Mutating a nanobody against a Bacteroidota nuclear pore complex subunit

The target, a nuclear pore complex subunit from Bacteroidota: MKEFTLNRDKTTPMVSFDPLKGLLEIKGSSIPEDSHKFYQPLLSWVEEYIALFPPSITINLQFDYLNTSSSKWILKILQMLATYHHNKKCVKFNWYYDEQDIHDTGHYYQSLLDVEFNFIEYR

The starting nanobody, numbered sequentially rather than by an antibody scheme: QVQLQESGGGLVMTGGSLRLSCAVSGRTISSLSTAWFRQAPGKEREFVSGMVGRNGNTYSADSVKDRFTISRDKTKNTVYLQMNSLKPEDTAVYYCAALLQEYDEEYGYYYVSIYWGQGTQVTVSS

Predicted complex (target, then binder):
């Protein structure tokens, strides 16, 4: 399975999904004009990846800003990983934050998904 | 509940061929991602070949990618592993696995469930 990479842009985050390392990263600001167009490939990649029964996954999320439509897409991706985790106990969720609003969003996701996030303050 | 039953294992000579079957009940295989794993004595279970349910894409381990082919028959609700050019190192118990991914509109969640068969023995003699 091929890795998936996107460079950071003005309105979209950097994406780096490495299937060999089991390392999934999304970093930056997310305010895409068309959130479906941006996120559907990411969701499809993750869906395909977990169908290979990966033994471990680490997901690193570091948002500068996350608009409402993007937050719904991130929730879809995290829900898929969380339910896979409940079956195999093999996913690490790392939530990076430098301000309270982002920290609060991570805690909201953790509560909804019933998984443990590792919260990492930076700067 | 999804149930998986493997069959088609047995004894085969080096260079021979064998087709494994995995009969699926409880759900249609078009809604499932499926895979074959194997476990040789004293070794960890390893991925052999898989098929993504949504798009039918297939993936195989490098050690088998030119010799083994995963397929499915939706009318029989069955997944197959065609094994060609068999080698003694292919000797193992072969397991069928299924992964169900559903979106629950009521709660807004994706559910992932994993199901395993009980295995079928493949023995390759020289």
């Amino acid at each position: 399975m091929k890795e998936f990479t996107l460079n950071r842009d003005k309105t979209t985050p950097m994406v780096s999904f490495d299937p060999l390392k089991g390392l999934l990263e999304i970093k930056g600001s997310s305010i895409p004009e068309d959130s479906h167009k941006f996120y559907q490939p990411l969701l499809s990649w993750v869906e395909e990846y977990i169908a290979l029964f990966p033994p471990s996954i680490t997901i690193n999320l570091q948002f500068d800003y996350l608009n409402t439509s993007s937050s719904k897409w991130i929730l879809k991706i995290l829900q898929m990983l969380a339910t896979y985790h409940h079956n195999k106990k093999c996913v690490k969720f790392n939530w990076y934050y430098d301000e309270q609003d982002i920290h609060d969003t991570g805690h909201y996701y953790q509560s909804l998904l019933d998984v443990e996030f590792n919260f990492i303050e930076y700067r | 509940q999804v149930q998986l039953q493997e069959s088609g294992g047995g004894l085969v000579m080096t260079g021979g061929s064998l087709r494994l079957s995995c009969a699926v009940s409880g759900r249609t295989i078009s809604s499932l991602s499926t895979a074959w794993f194997r476990q040789a004595p004293g070794k960890e279970r390893e991925f052999v070949s898989g098929m993504v349910g949504r798009n039918g894409n297939t993936y195989s381990a490098d050690s088998v990618k030119d010799r083994f082919t995963i397929s499915r028959d939706k009318t029989k609700n069955t997944v197959y592993l065609q094994m060609n050019s068999l080698k003694p190192e292919d000797t193992a118990v072969y397991y069928c696995a299924a992964l169900l991914q559903e979106y629950d509109e009521e709660y807004g969640y994706y559910y992932v469930s994993i199901y395993w068969g009980q295995g079928t023995q493949v023995t390759v003699s020289s």

All structures and binding effects described here are computed predictions, not measurements.

Round 1. Versus the starting design, Gln101→His is predicted to bind far worse. In the binder's CDR3, Gln101 hydrogen-bonds to the backbone of target Glu47 and rests against Glu47 and Ile50. The variant cannot be placed reliably on the target, so its contacts are unknown. A rigid imidazole ring may fit poorly where the flexible glutamine lies.

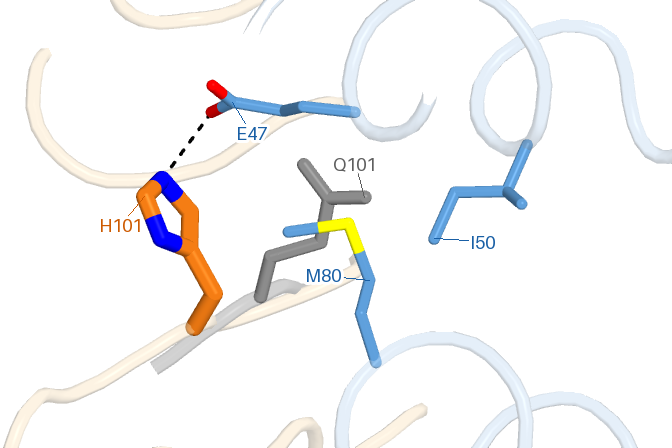
Gln101→His beside target Glu47, Ile50 and Met80, with the old side chain gray, the new one orange and target residues blue. Each close-up shows one of several predicted models, with close polar atoms joined by dashes; a bond that most other predictions lack is treated as absent in the text.

Round 2. Upon Ala98→Tyr, the complex is predicted to form much less readily. Ala98, in CDR3, only grazes target Phe53, and the tyrosine variant yields no trustworthy binding arrangement. A large ring may disturb the base of the loop: little contact with the target need not mean spare room.

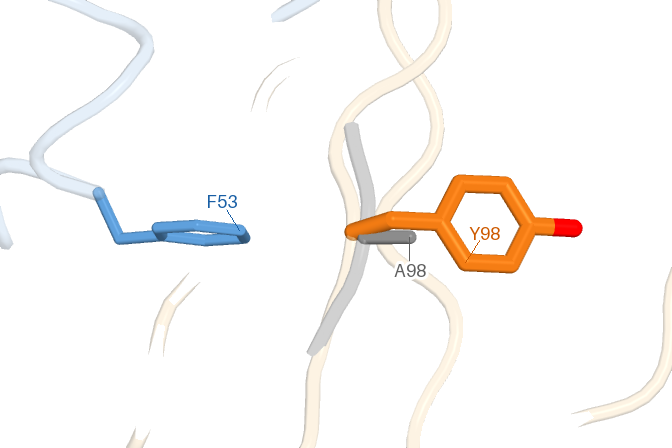
Ala98→Tyr near target Phe53, with the variant overlaid on the earlier design's pose.

Round 3. The complex bearing Tyr109→Phe is likely tighter than that of the starting design. Tyr109 of CDR3 leans on target Gln79, whereas phenylalanine, the same ring without the hydroxyl, hardly reaches it. The contacts do not explain the gain, though shedding a polar group with no hydrogen bond to the target could help. This variant becomes the working design.

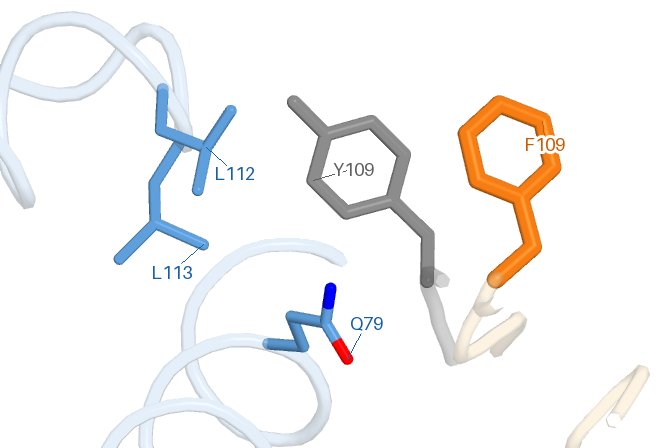
Tyr109→Phe with the target's Gln79, Leu112 and Leu113.

Round 4. Modeling suggests that, upon Ala97→Ile, the binder loses affinity for the target. Both side chains, at the start of CDR3, touch target Phe53. Isoleucine adds hydrophobic bulk but no new partner, and may crowd a ring that the binder already surrounds. Ala97 stays.

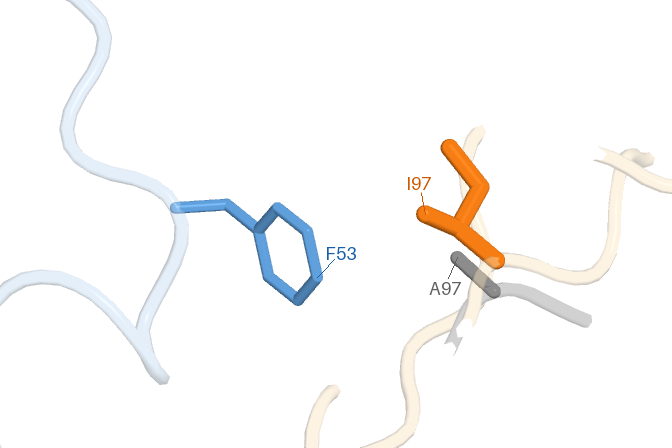
Ala97→Ile next to target Phe53.

Round 5. When you put Val52→Leu into the binder, predicted affinity falls. In the working design, Val52 of CDR2 lies against target Glu48. Leucine keeps that contact and adds Ala51, but the binder's Asn57 loses its hydrogen bond to Glu48. That neighboring loss plausibly outweighs the extra nonpolar contact, and Val52 stays.

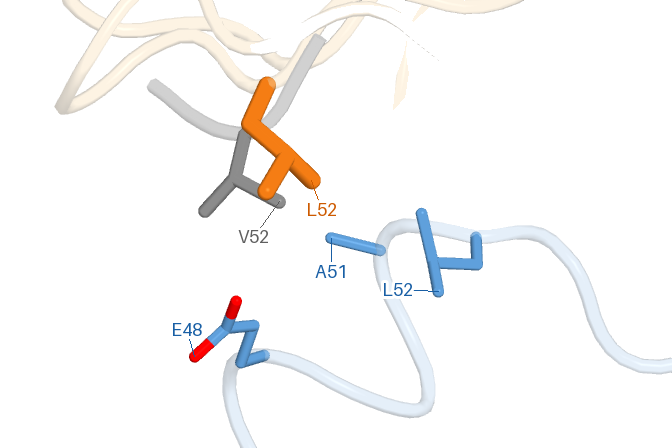
Val52→Leu facing target Glu48, Ala51 and Leu52.

Round 6. The Ile114→Lys variant is expected to bind far less tightly than the working design. Ile114, late in CDR3, nestles among target Phe53, Tyr84, Asn87 and Lys88. No dependable complex emerges with lysine. It would bring a charge against two aromatic rings and close to another positive side chain, which probably accounts for the loss.

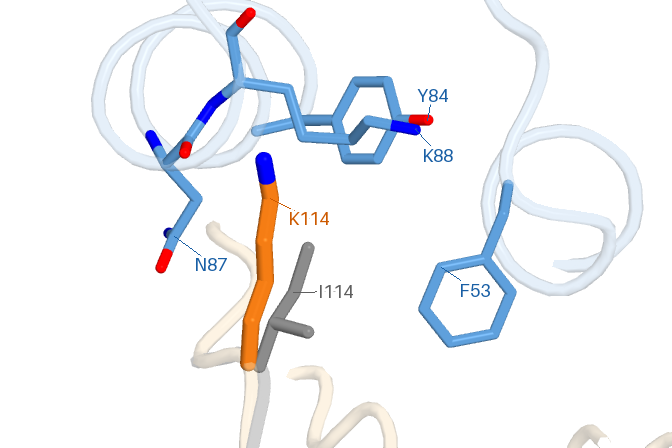
Ile114→Lys among target Phe53, Tyr84, Asn87 and Lys88, with the variant superimposed on the earlier design's pose.

Round 7. Versus the working design, Val112→Leu is predicted to bind much worse. Val112 of CDR3 sits against target Ile50, Met80, Thr83 and Tyr84, while its backbone hydrogen-bonds to Thr83 and Asn87. The variant's placement is uncertain. Leucine is also hydrophobic, so shape is the likely problem: a longer side chain could push that backbone away from its partners.

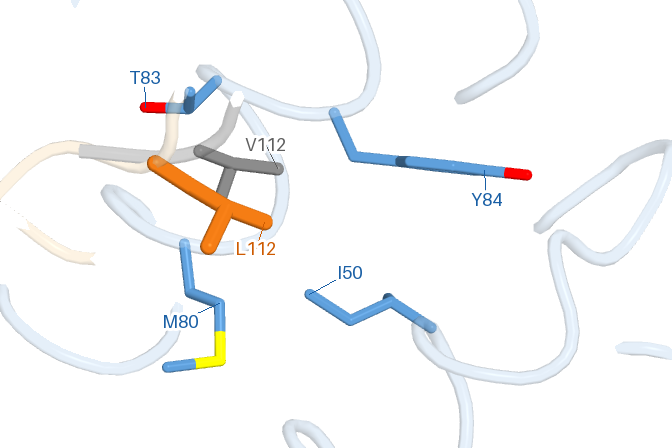
Val112→Leu with target Ile50, Met80, Thr83 and Tyr84.

Round 8. Upon Val52→Tyr, the modeled complex forms about as readily as before. Tyrosine keeps valine's contact with target Glu48, extends to Ala51 and Glu47, and hydrogen-bonds to Glu47. The added contacts bring no clear benefit, but they suggest that size alone was not leucine's problem. Here the binder's Asn57 keeps its hydrogen bond. The working design retains valine.

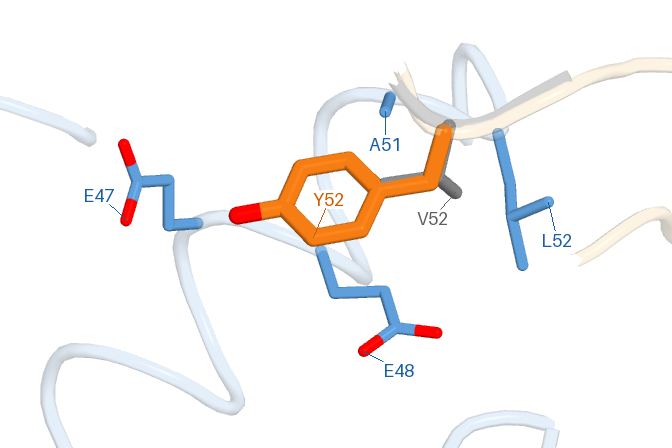
Val52→Tyr alongside target Glu47, Glu48, Ala51 and Leu52.

Round 9. The complex bearing Ser113→Thr is likely little different from that of the working design. Either CDR3 residue merely brushes target Asn87, so the added methyl probably has little to engage. Elsewhere, the binder's Val52 picks up a contact with target Ala51, to no evident advantage. Ser113 stays.

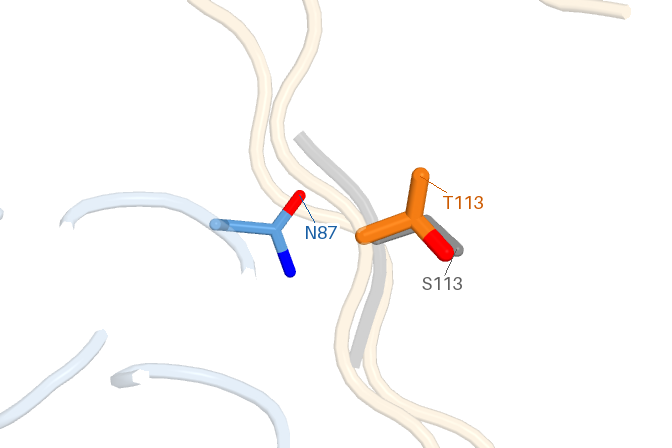
Ser113→Thr near target Asn87.

Round 10. Modeling suggests that, upon Gln101→Arg, the binder loses a great deal of affinity. Arginine might seem a natural partner for target Glu47, whose backbone Gln101 hydrogen-bonds to, but the variant settles into no convincing position. The site also borders the nonpolar target Ile50, which may suit a long, charged side chain poorly.

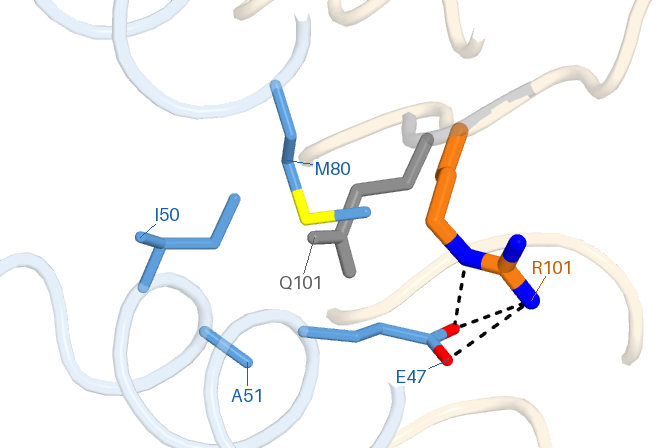
Gln101→Arg with target Glu47, Ile50, Ala51 and Met80.

Round 11. When you put Ser33→Gly into the binder, predicted affinity falls sharply. Ser33 of CDR1 touches target Ala51, and the glycine variant gives no reliable model of the complex. Removing the side chain may both leave a gap and loosen the loop, a high price for such a small change.

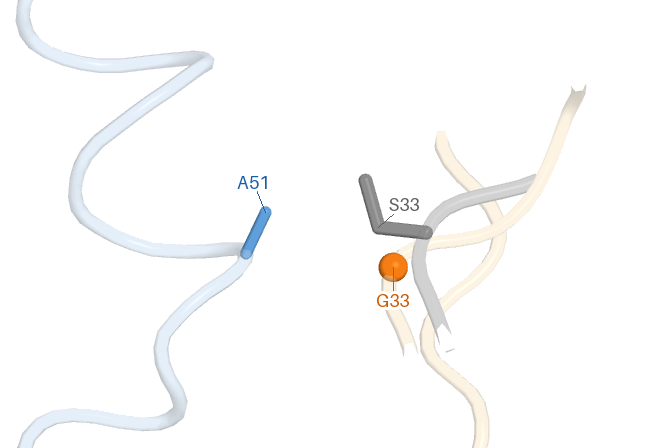
Ser33→Gly opposite target Ala51.

Round 12. The Val112→Gln variant is expected to bind much less tightly than the working design. Glutamine hydrogen-bonds to the backbone of target Met80 and Tyr84, but gives up valine's packing against Ile50 and Met80 and its backbone bond to Thr83. Nearby binder residues shift too: Tyr110 now bonds to Thr83, Gln101 trades Glu47 for Met80, and Leu99 leaves Tyr84. As with leucine, a longer side chain seems to upset a close fit, and new hydrogen bonds do not compensate.

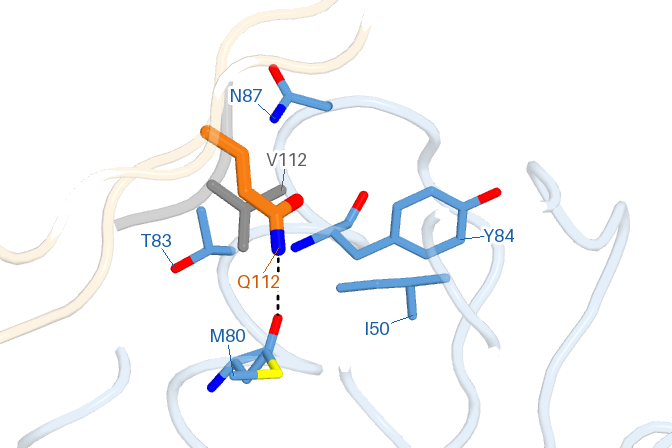
Val112→Gln among target Ile50, Met80, Thr83, Tyr84 and Asn87.

Round 13. Versus the working design, Gln101→Gly is predicted to bind far worse. Glycine has no side chain to lay against target Glu47 and Ile50, and the variant's position on the target is unresolved. Since histidine and arginine also fare badly, simply removing bulk is no remedy. The loop may need a side chain here to fill space and limit its flexibility.

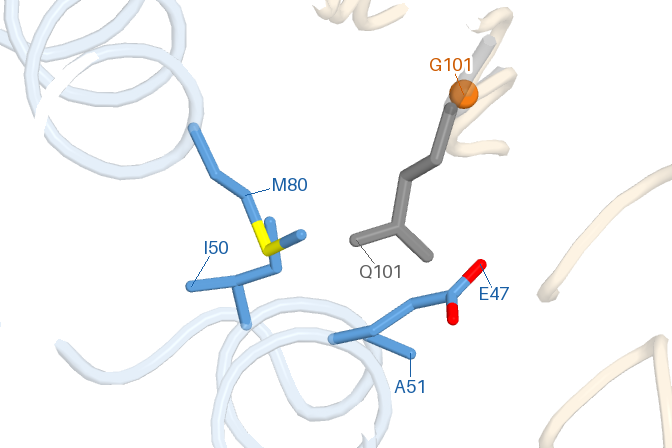
Gln101→Gly beside target Glu47, Ile50, Ala51 and Met80.

Round 14. Upon Gln101→Val, the complex is predicted to form more readily. Valine still rests against target Glu47, but drops both the backbone hydrogen bond and the Ile50 contact, so that bond is evidently dispensable. The contacts alone do not explain the gain. One reading fits all four substitutions: a compact, beta-branched side chain fills the space and steadies the loop, while histidine and arginine fit awkwardly and glycine offers nothing. Val101 joins Phe109 in the working design.

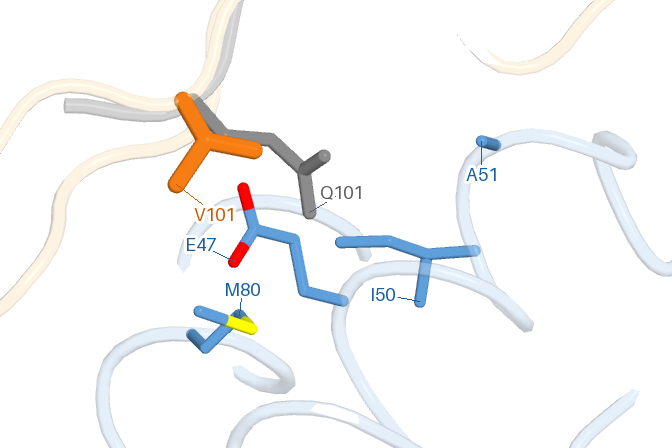
Gln101→Val facing target Glu47, Ile50, Ala51 and Met80.

Round 15. The complex bearing Tyr110→Ile is likely tighter than that of the working design. Tyr110 of CDR3 contacts target Leu43 and Met80, and isoleucine keeps both while adding Lys76. The binder's Tyr103 also comes to lie against target Glu47 and hydrogen-bond to it. An aliphatic side chain may match this mostly greasy patch better and let the loop settle, though the direct and indirect effects cannot be separated. Ile110 is carried forward.

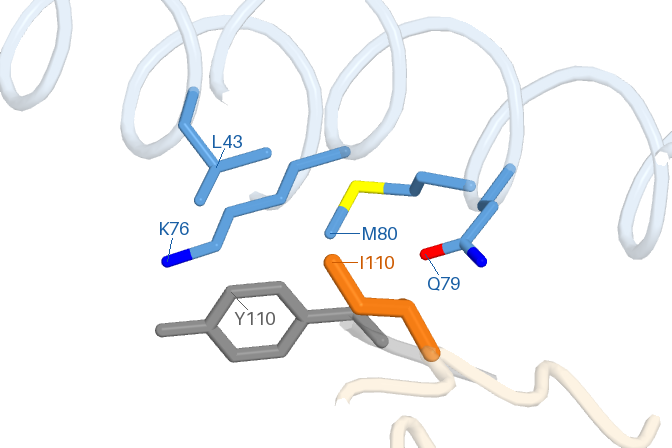
Tyr110→Ile with target Leu43, Lys76, Gln79 and Met80.

Round 16. Modeling suggests that, upon Val112→Phe, the binder loses much of its affinity. No credible bound arrangement is found with a ring replacing valine against target Ile50, Met80, Thr83 and Tyr84. Aliphatic, polar and aromatic replacements, all larger than valine, each fare badly, which points to limited room. Val112 stays.

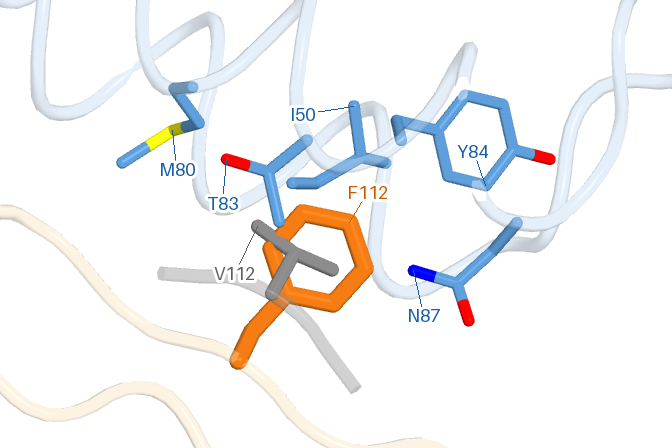
Val112→Phe amid target Ile50, Met80, Thr83, Tyr84 and Asn87.

The best design overall carries Gln101→Val + Tyr109→Phe + Tyr110→Ile. It is predicted to bind far better than the starting nanobody, and its interface is modeled with confidence.

Its sequence: QVQLQESGGGLVMTGGSLRLSCAVSGRTISSLSTAWFRQAPGKEREFVSGMVGRNGNTYSADSVKDRFTISRDKTKNTVYLQMNSLKPEDTAVYYCAALLVEYDEEYGFIYVSIYWGQGTQVTVSS

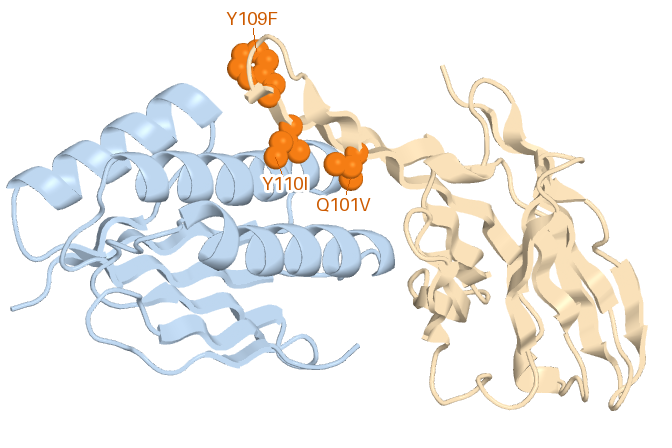
The whole final complex, with the target pale blue, the binder pale orange and the side chains that differ from the start as orange spheres.

The predictions favor a binder that covers this largely helical site with closely fitting nonpolar side chains. Target Phe53 is surrounded by the binder's Ala35, Phe37, Ala97, Leu99 and Ile114, with the last two also meeting Tyr84. Binder Val112 fills the space by target Ile50, Met80, Thr83 and Tyr84, and the backbones of Val112 and Ile114 secure the loop through hydrogen bonds to the target's Thr83 and Asn87. Elsewhere in CDR3, the preferred residues are a compact valine at 101, phenylalanine over tyrosine at 109, and isoleucine at 110 against target Leu43, Lys76 and Met80.

The target's acidic residues are met by polar partners. Glu47 forms a salt bridge with binder Arg54 and a hydrogen bond with Tyr103, while Glu48 hydrogen-bonds to binder Asn55, Asn57 and Tyr59.

The predictions disfavor added bulk at binder positions 97, 98 and 112, lysine at 114, histidine or arginine at 101, and glycine at 33 or 101. Position 113 tolerates threonine, and position 52 tolerates tyrosine but takes leucine less well. Above all, they favor a snug fit that preserves neighboring contacts over an extra hydrogen bond or a larger side chain.